How do you hold on to a protein surface made largely of strands and loops? Its backbone offers hydrogen bonds, while its side chains mix greasy groups with polar amides, and a binder has to accommodate them all at once. That was the problem posed by our target, an Ig-like SoxY domain-containing protein from Hydrogenimonas.

Here is the target sequence: MERRKFIQGITAATIAAPLIPQLLGNRLYAEDEDEIPEELPYEELYKDIVGDEEVKDGQSVMELNIPKQPSSGAAVPIEVTVNLPMEKDNFVTAIYVLTTKNKINHVITANYTPDNGIAYLFVNAKLATKQDVVIIAETNNGEFYKASQYVRAPLGGCG

And here is the starting minibinder, 63 residues long: QLKVKVEGGDVEVTLEVPKDDAFAGNEVFFQAKLPDGELLLVKIRIVKDPETDKLRAVLVPEQ

Co-folded model of the target and the binder:
């Protein structure tokens, strides 16, 4: 019968969910200086944003201006206008810009107030390959709108 | 995460970006409506702070 425990801690070979930093002890550095973002599938990001709420078709209220066949995936310009009210009690609170086949699929979230007057956003995104770009708009009354566009970015947009 | 406050009246936008060094150098635009109804285009550049090794937003004046 083994009565001694000189196990210097549990190996990090456990592929547990990201919730096991406590099990990894001091091997899991509490401050992550070498940040290694976990790959998050688009579906997980989408669920984190909208939860179980109804998502409306945003095609009629969103204007997307994104190159369909950019020459490079390194910095694809994305311009979004959400044609919904920006009034004190009825306004767009957020625009989410997501990719669907990158390592990191959250491009940006912009949070608005009615004082912005228009829900407009421009950002560049890195697209690792041809994929859909997804835009979600959220309102202060808990509504979500979604529009997407397929972008034929060339393979290898890592730069 | 980044918060950007723009002095053009009381207009404010909060940006949430990934912890991704490749996002440095990105330019982000949003618009704010002035009291007279005119839209102001606001340009933000994302930079990596060499002291903190974190991303932050810098307001870029329009020309």
């Amino acid at each position: 019968m083994e009565r001694r425990k000189f196990i210097q801690g549990i190996t990090a070979a456990t592929i547990a969910a990201p919730l096991i930093p406590q099990l990894l002890g001091n091997r899991l550095y509490a401050e992550d200086e070498d940040e290694i973002p976990e790959e998050l599938p688009y579906e997980e990001l989408y669920k984190d944003i909208v939860g179980d709420e109804e998502v409306k078709d945003g095609q009629s209220v969103m204007e997307l201006n994104i190159p369909k066949q950019p020459s490079s995936g390194a910095a694809v310009p994305i311009e979004v206008t959400v044609n919904l009210p920006m009034e004190k009690d009825n306004f767009v609170t957020a625009i989410y810009v997501l990719t669907t086949k990158n390592k990191i699929n959250h491009v940006i979230t912009a949070n608005y107030t009615p004082d912005n007057g228009i829900a407009y956003l421009f950002v560049n995104a890195k697209l690792a390959t041809k994929q859909d770009v997804v835009i979600i708009a959220e309102t202060n009354n808990g509504e979500f709108y979604k529009a997407s566009q397929y972008v034929r970015a060339p393979l290898g947009g890592c730069g | 995460q980044l918060k950007v406050k723009v002095e053009g009246g009381d207009v404010e936008v909060t940006l949430e970006v990934p912890k991704d060094d490749a996002f440095a150098g990105n330019e982000v635009f949003f618009q704010a409506k002035l009291p007279d109804g005119e839209l102001l285009l606001v340009k933000i550049r994302i930079v990596k702070d060499p002291e903190t090794d974190k991303l932050r937003a810098v307001l870029v004046p329009e020309q």

Every structure and binding effect I'll describe was predicted, and none was measured.

## Step 1: A22I/F30L

What A22I/F30L did, basically, was reduce predicted binding. In a binder loop, I22 found a new contact with target K126, and in strand 3, L30 settled against target Y112, which F30 had only grazed. But the binder shifted, losing hydrogen bonds to target N124 and N116, which may have outweighed the gains. The starting sequence remained our working design.

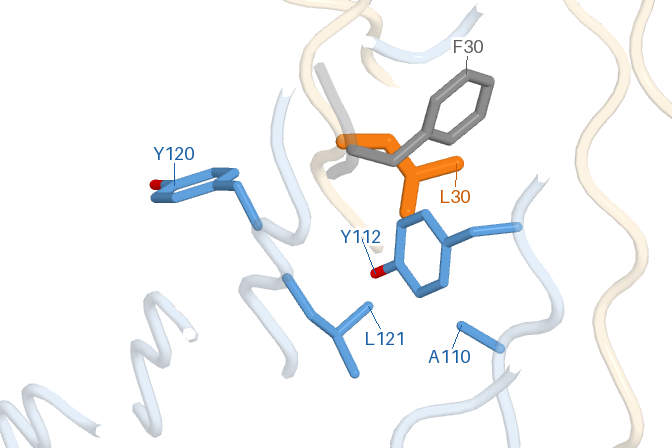
F30L beside target A110, Y112, Y120 and L121, with the old side chain gray, the new one orange and target residues blue. Only one of the repeated predictions is pictured each time, with dashes for its possible hydrogen bonds; only those that persist from model to model count as bonds in the text.

## Step 2: F29L

The binder bearing F29L was predicted to engage the target about as tightly as the working design. Like phenylalanine, leucine at this strand 3 position paired backbones with target F122 and rested against it. So an aromatic ring seemed dispensable here, though the swap wasn't kept.

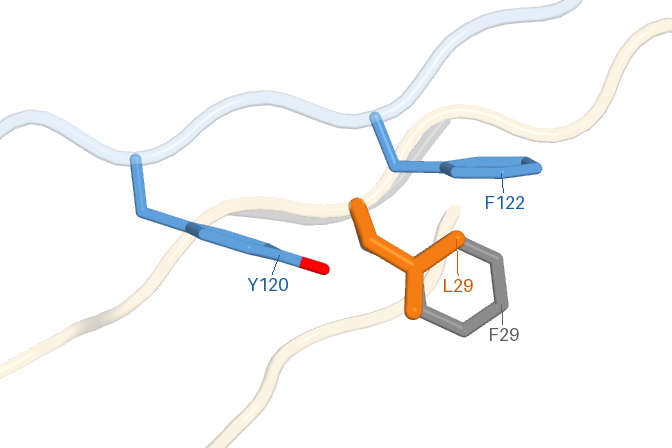
F29L beside target Y120 and F122.

## Step 3: E12N/N26Y

For E12N/N26Y, the computed verdict was destabilizing for binding. Binder loop position 12 stayed on the fringe. In strand 3, tyrosine spread across target V107 and N124 through K126, trading asparagine's hydrogen bonds to N124 for one to the K126 backbone. The small amide may have fitted better, but both swaps came together.

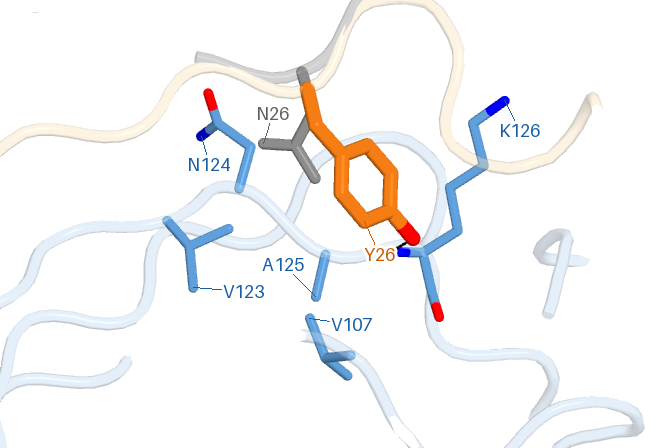
N26Y among target V107, N124, A125 and K126.

## Step 4: F23R/K33R

The modelled grip of the F23R/K33R variant loosened. The binder's loop residue F23 had covered target V107, I108 and V123, and arginine left that greasy patch, plausibly because burying a charge is costly. In the rearranged complex, binder position 33 paired with the backbone of target T109 instead of N116.

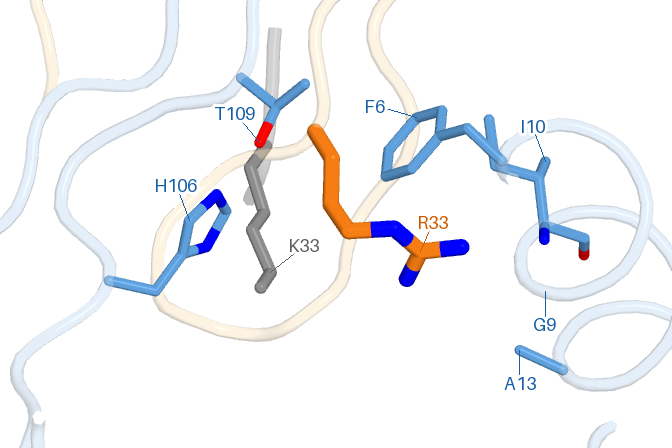
K33R with target residues including H106 and T109.

## Step 5: Q31Y

Q31Y was likely an improvement, according to the prediction. This strand 3 position kept its backbone hydrogen bond to target N116 and still lay against I118 and Y120. With the partners unchanged, I can only infer that a ring covered those largely nonpolar side chains better than an amide. Q31Y entered the working design.

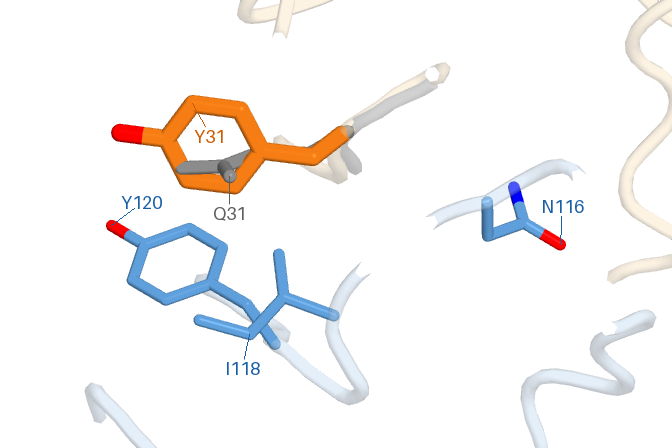
Q31Y beside target N116, I118 and Y120.

## Step 6: V28M/F30D

What V28M/F30D did was sharply reduce predicted binding. In strand 3, V28 had touched target I108, and F30 had skimmed Y112, N116 and Y120. The variant couldn't be placed reliably, so its contacts are unknown. Crowding by methionine, or a charge near aromatic rings, might explain the loss.

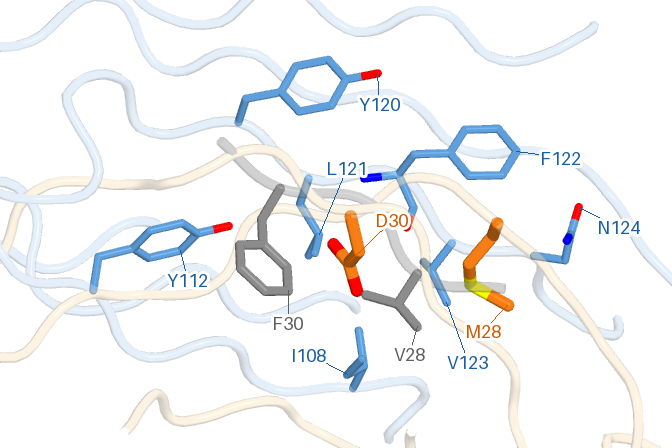
V28M/F30D laid onto the earlier pose, near target I108, Y112, Y120 and V123.

## Step 7: T14L

With T14L, the binder was expected to hold about as tightly as the working design. Leucine in strand 2 preserved both the packing and the backbone hydrogen bonds with target N111, suggesting that the main chain did much of the work. Threonine stayed.

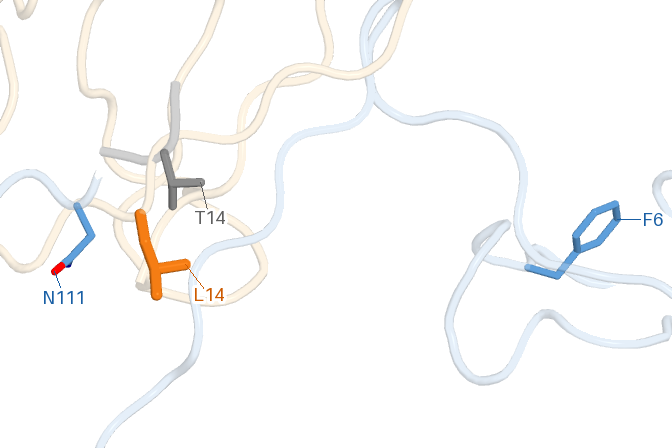
T14L near target F6 and N111.

## Step 8: V13H/K33Y

For V13H/K33Y, the predicted verdict was stabilizing. In strand 2, histidine made a hydrogen bond to target N116, which valine had hardly reached. In strand 3, position 33 by now paired backbones with target D115; tyrosine kept that bond and extended its packing from G117 onto D115. Either swap could have helped, and both joined the working design.

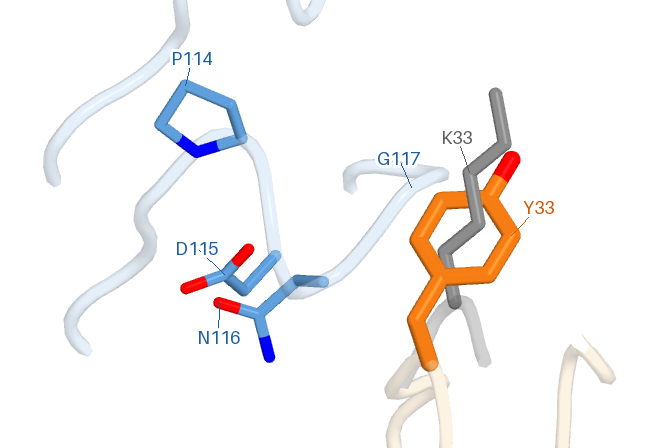
K33Y beside target P114, D115, N116 and G117.

## Step 9: F23Y/V28Q

The computed grip of the F23Y/V28Q variant loosened greatly. Binder Y23 made only glancing contacts where F23 had sat against target V107, I108 and V123, while binder Q28 kept V123 but lost I108. Both swaps brought polar groups to a hydrocarbon patch, a likely mismatch.

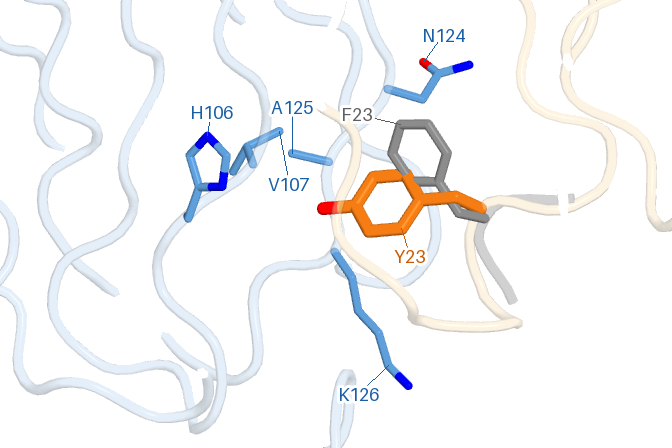
F23Y near target V107, N124, A125 and K126.

## Step 10: F29G/A32M

F29G/A32M was a predicted setback. Glycine kept the backbone bond to target F122 but had no side chain to lay against it. Farther along strand 3, methionine, like alanine, only brushed target D115 and N116, so the lost packing seemed the likelier cause.

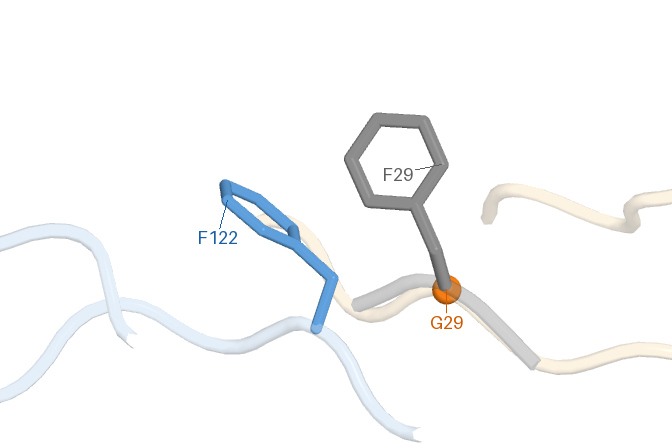
F29G beside target F122.

## Step 11: L39V

What L39V did, basically, was cut predicted binding severely. Leucine in strand 4 had reached target I118, whereas valine made no steady contact. Both are greasy, so the difference was probably reach.

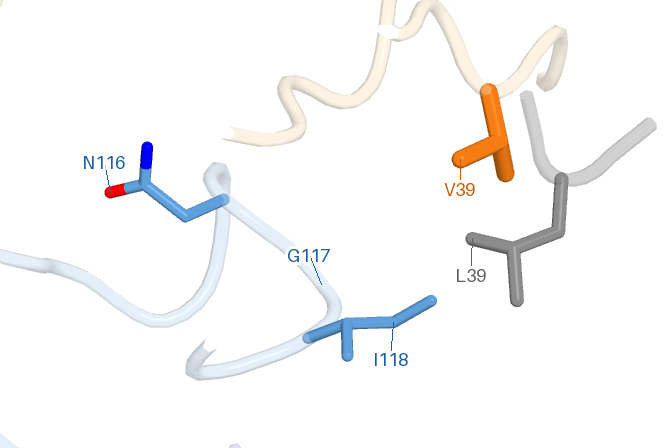
L39V near target N116, G117 and I118.

## Step 12: T14L/N26V

The binder bearing T14L/N26V was modelled as engaging less tightly than the working design. L14 kept the backbone bonds to target N111 but lacked the side-chain hydrogen bond that threonine had gained in step 8. V26 lost asparagine's bonds to target N124, though binder E27 picked up backbone bonds there. Since T14L had been neutral earlier, I suspect position 26, but the background had changed.

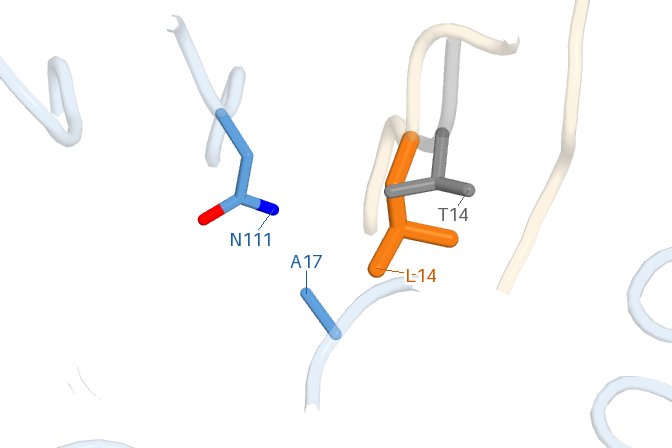
T14L near target A17 and N111.

## Step 13: F29G/K48R

On F29G/K48R, the computed verdict was destabilizing. Glycine again gave up the packing against target F122. Neither lysine nor arginine at position 48, in strand 4, held a steady contact, which pointed toward the glycine.

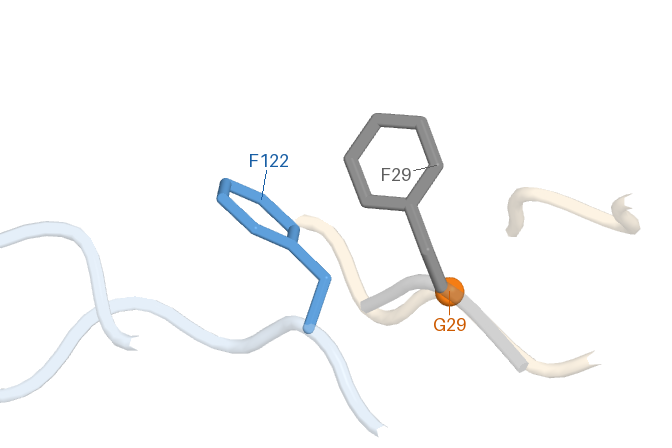
F29G next to target F122.

## Step 14: E16A/Y33F

With E16A/Y33F, the predicted grip slackened dramatically. Alanine in strand 2 kept the backbone bond to target T109 but stopped packing there, and binder F23 slipped off target I108. F33 retained tyrosine's contacts with target D115 and G117, though a cost for the missing hydroxyl couldn't be excluded.

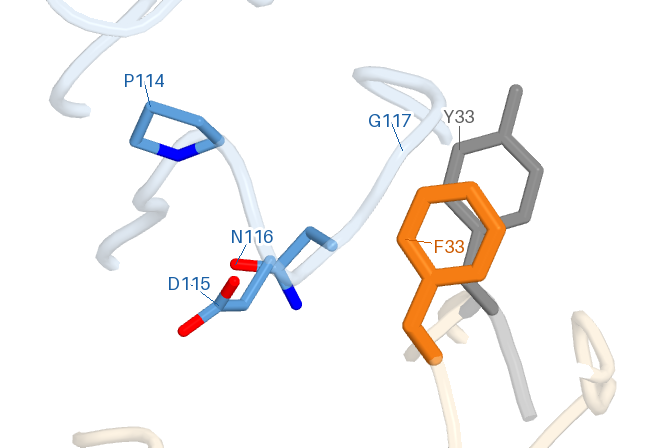
Y33F beside target P114, D115, N116 and G117.

## Step 15: F29G

F29G alone was predicted to be a major setback. The backbone bond to target F122 survived, but the packing went, as did a hydrogen bond from binder T14 to target N111. Glycine's flexibility may also have unsettled the strand. The contacts don't explain why the earlier paired swaps suffered less.

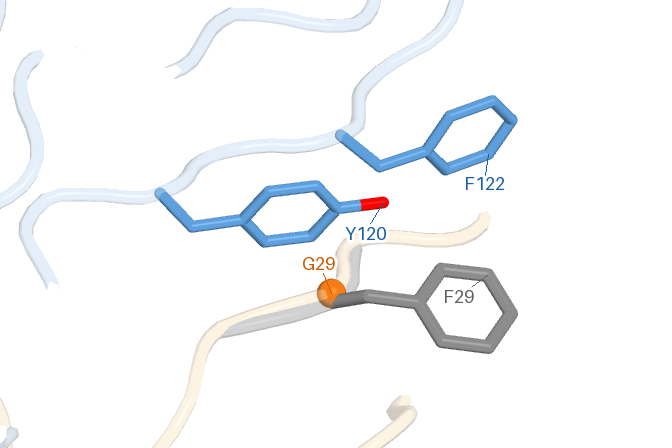
F29G with target Y120 and F122.

## Step 16: F29A/Y33K

What F29A/Y33K did was greatly weaken computed binding. Both positions kept their backbone bonds, but A29 no longer leaned on target F122, nor K33 on target D115 and G117. Backbone pairing apparently needed side-chain support, though I can't divide the blame.

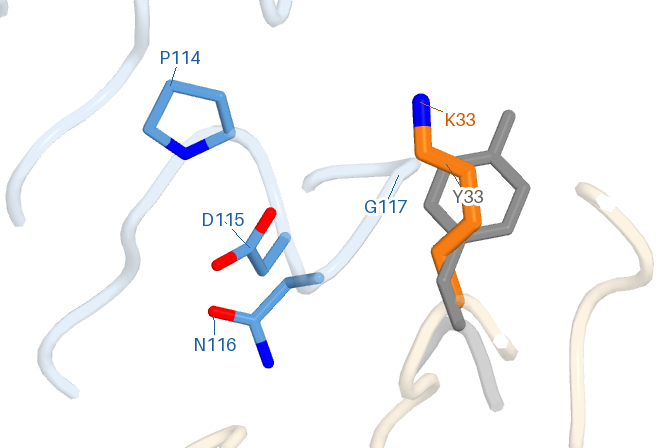
Y33K near target P114, D115, N116 and G117.

## Step 17: N26R/L41Y

The N26R/L41Y binder was predicted to engage far less tightly than the working design. Arginine lay along target N124 and K126 without asparagine's hydrogen bonds. In strand 4, tyrosine only grazed target Y120, where leucine had nestled, and binder L39 lost target I118. Perhaps the larger side chains pushed the binder out of position.

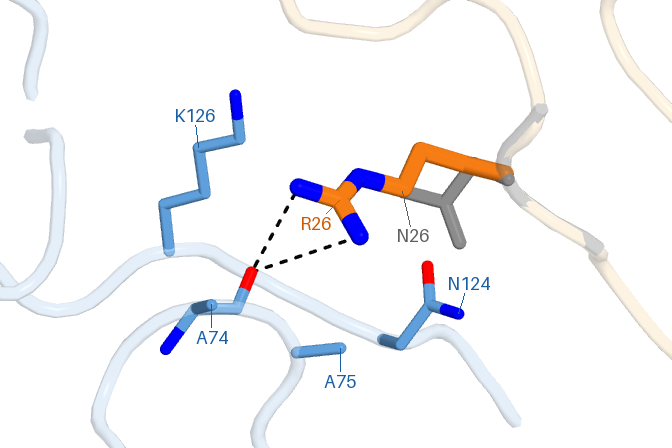
N26R near target A74, A75, N124 and K126.

## Step 18: Q1S/E16T

For Q1S/E16T, the modelled verdict was stabilizing. The binder's first residue made no steady contact either way. T16 kept the backbone bond to target T109 and moved its packing to H106. Threonine suits strands, which may have helped, but some contacts with target N111 and I108 were lost, so the explanation is incomplete. Both swaps were kept.

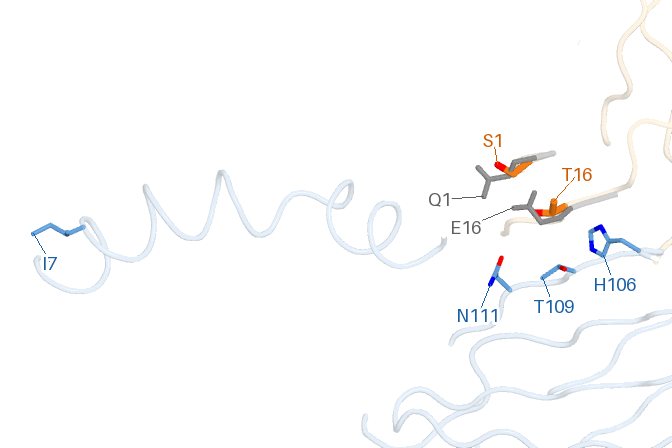
Q1S/E16T, with target I7, H106, T109 and N111.

## What the target wants

The best design carried Q1S/V13H/E16T/Q31Y/K33Y. It was predicted to bind far better than the start, with a confidently modelled interface.

Here is its sequence: SLKVKVEGGDVEHTLTVPKDDAFAGNEVFFYAYLPDGELLLVKIRIVKDPETDKLRAVLVPEQ

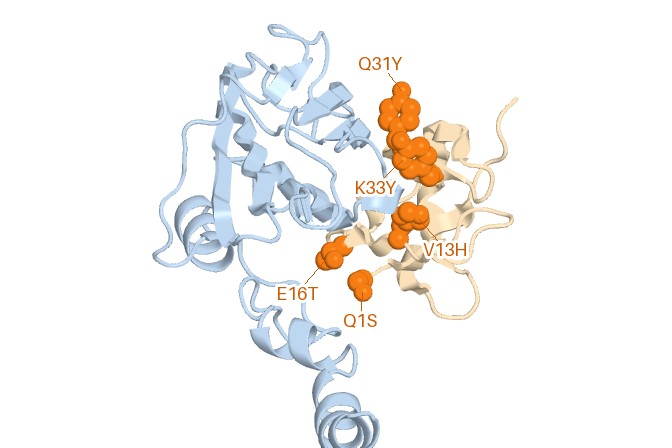
The whole final complex, target pale blue and binder pale orange, with side chains that differ from the start as orange spheres.

The predictions favored backbone pairing from binder positions 14, 16, 29 and 33 to target N111, T109, F122 and D115, respectively. Around that frame, they favored nonpolar side chains with enough reach: F23 and V28 for the target's V107, I108 and V123 patch, phenylalanine or leucine at 29 for target F122, and leucine at 39 for target I118. Tyrosine at 31, against target I118 and Y120, was the one gain traced to a single swap.

On evidence from paired swaps, they also favored binder H13 and N26 as hydrogen-bond partners for target N116 and N124, along with threonine at 16, tyrosine at 33 and leucine at 41. They disfavored polar or charged groups on the greasy patch, replacing the amide at 26, shortening 39, and stripping 29 of its side chain, even when its backbone bond survived.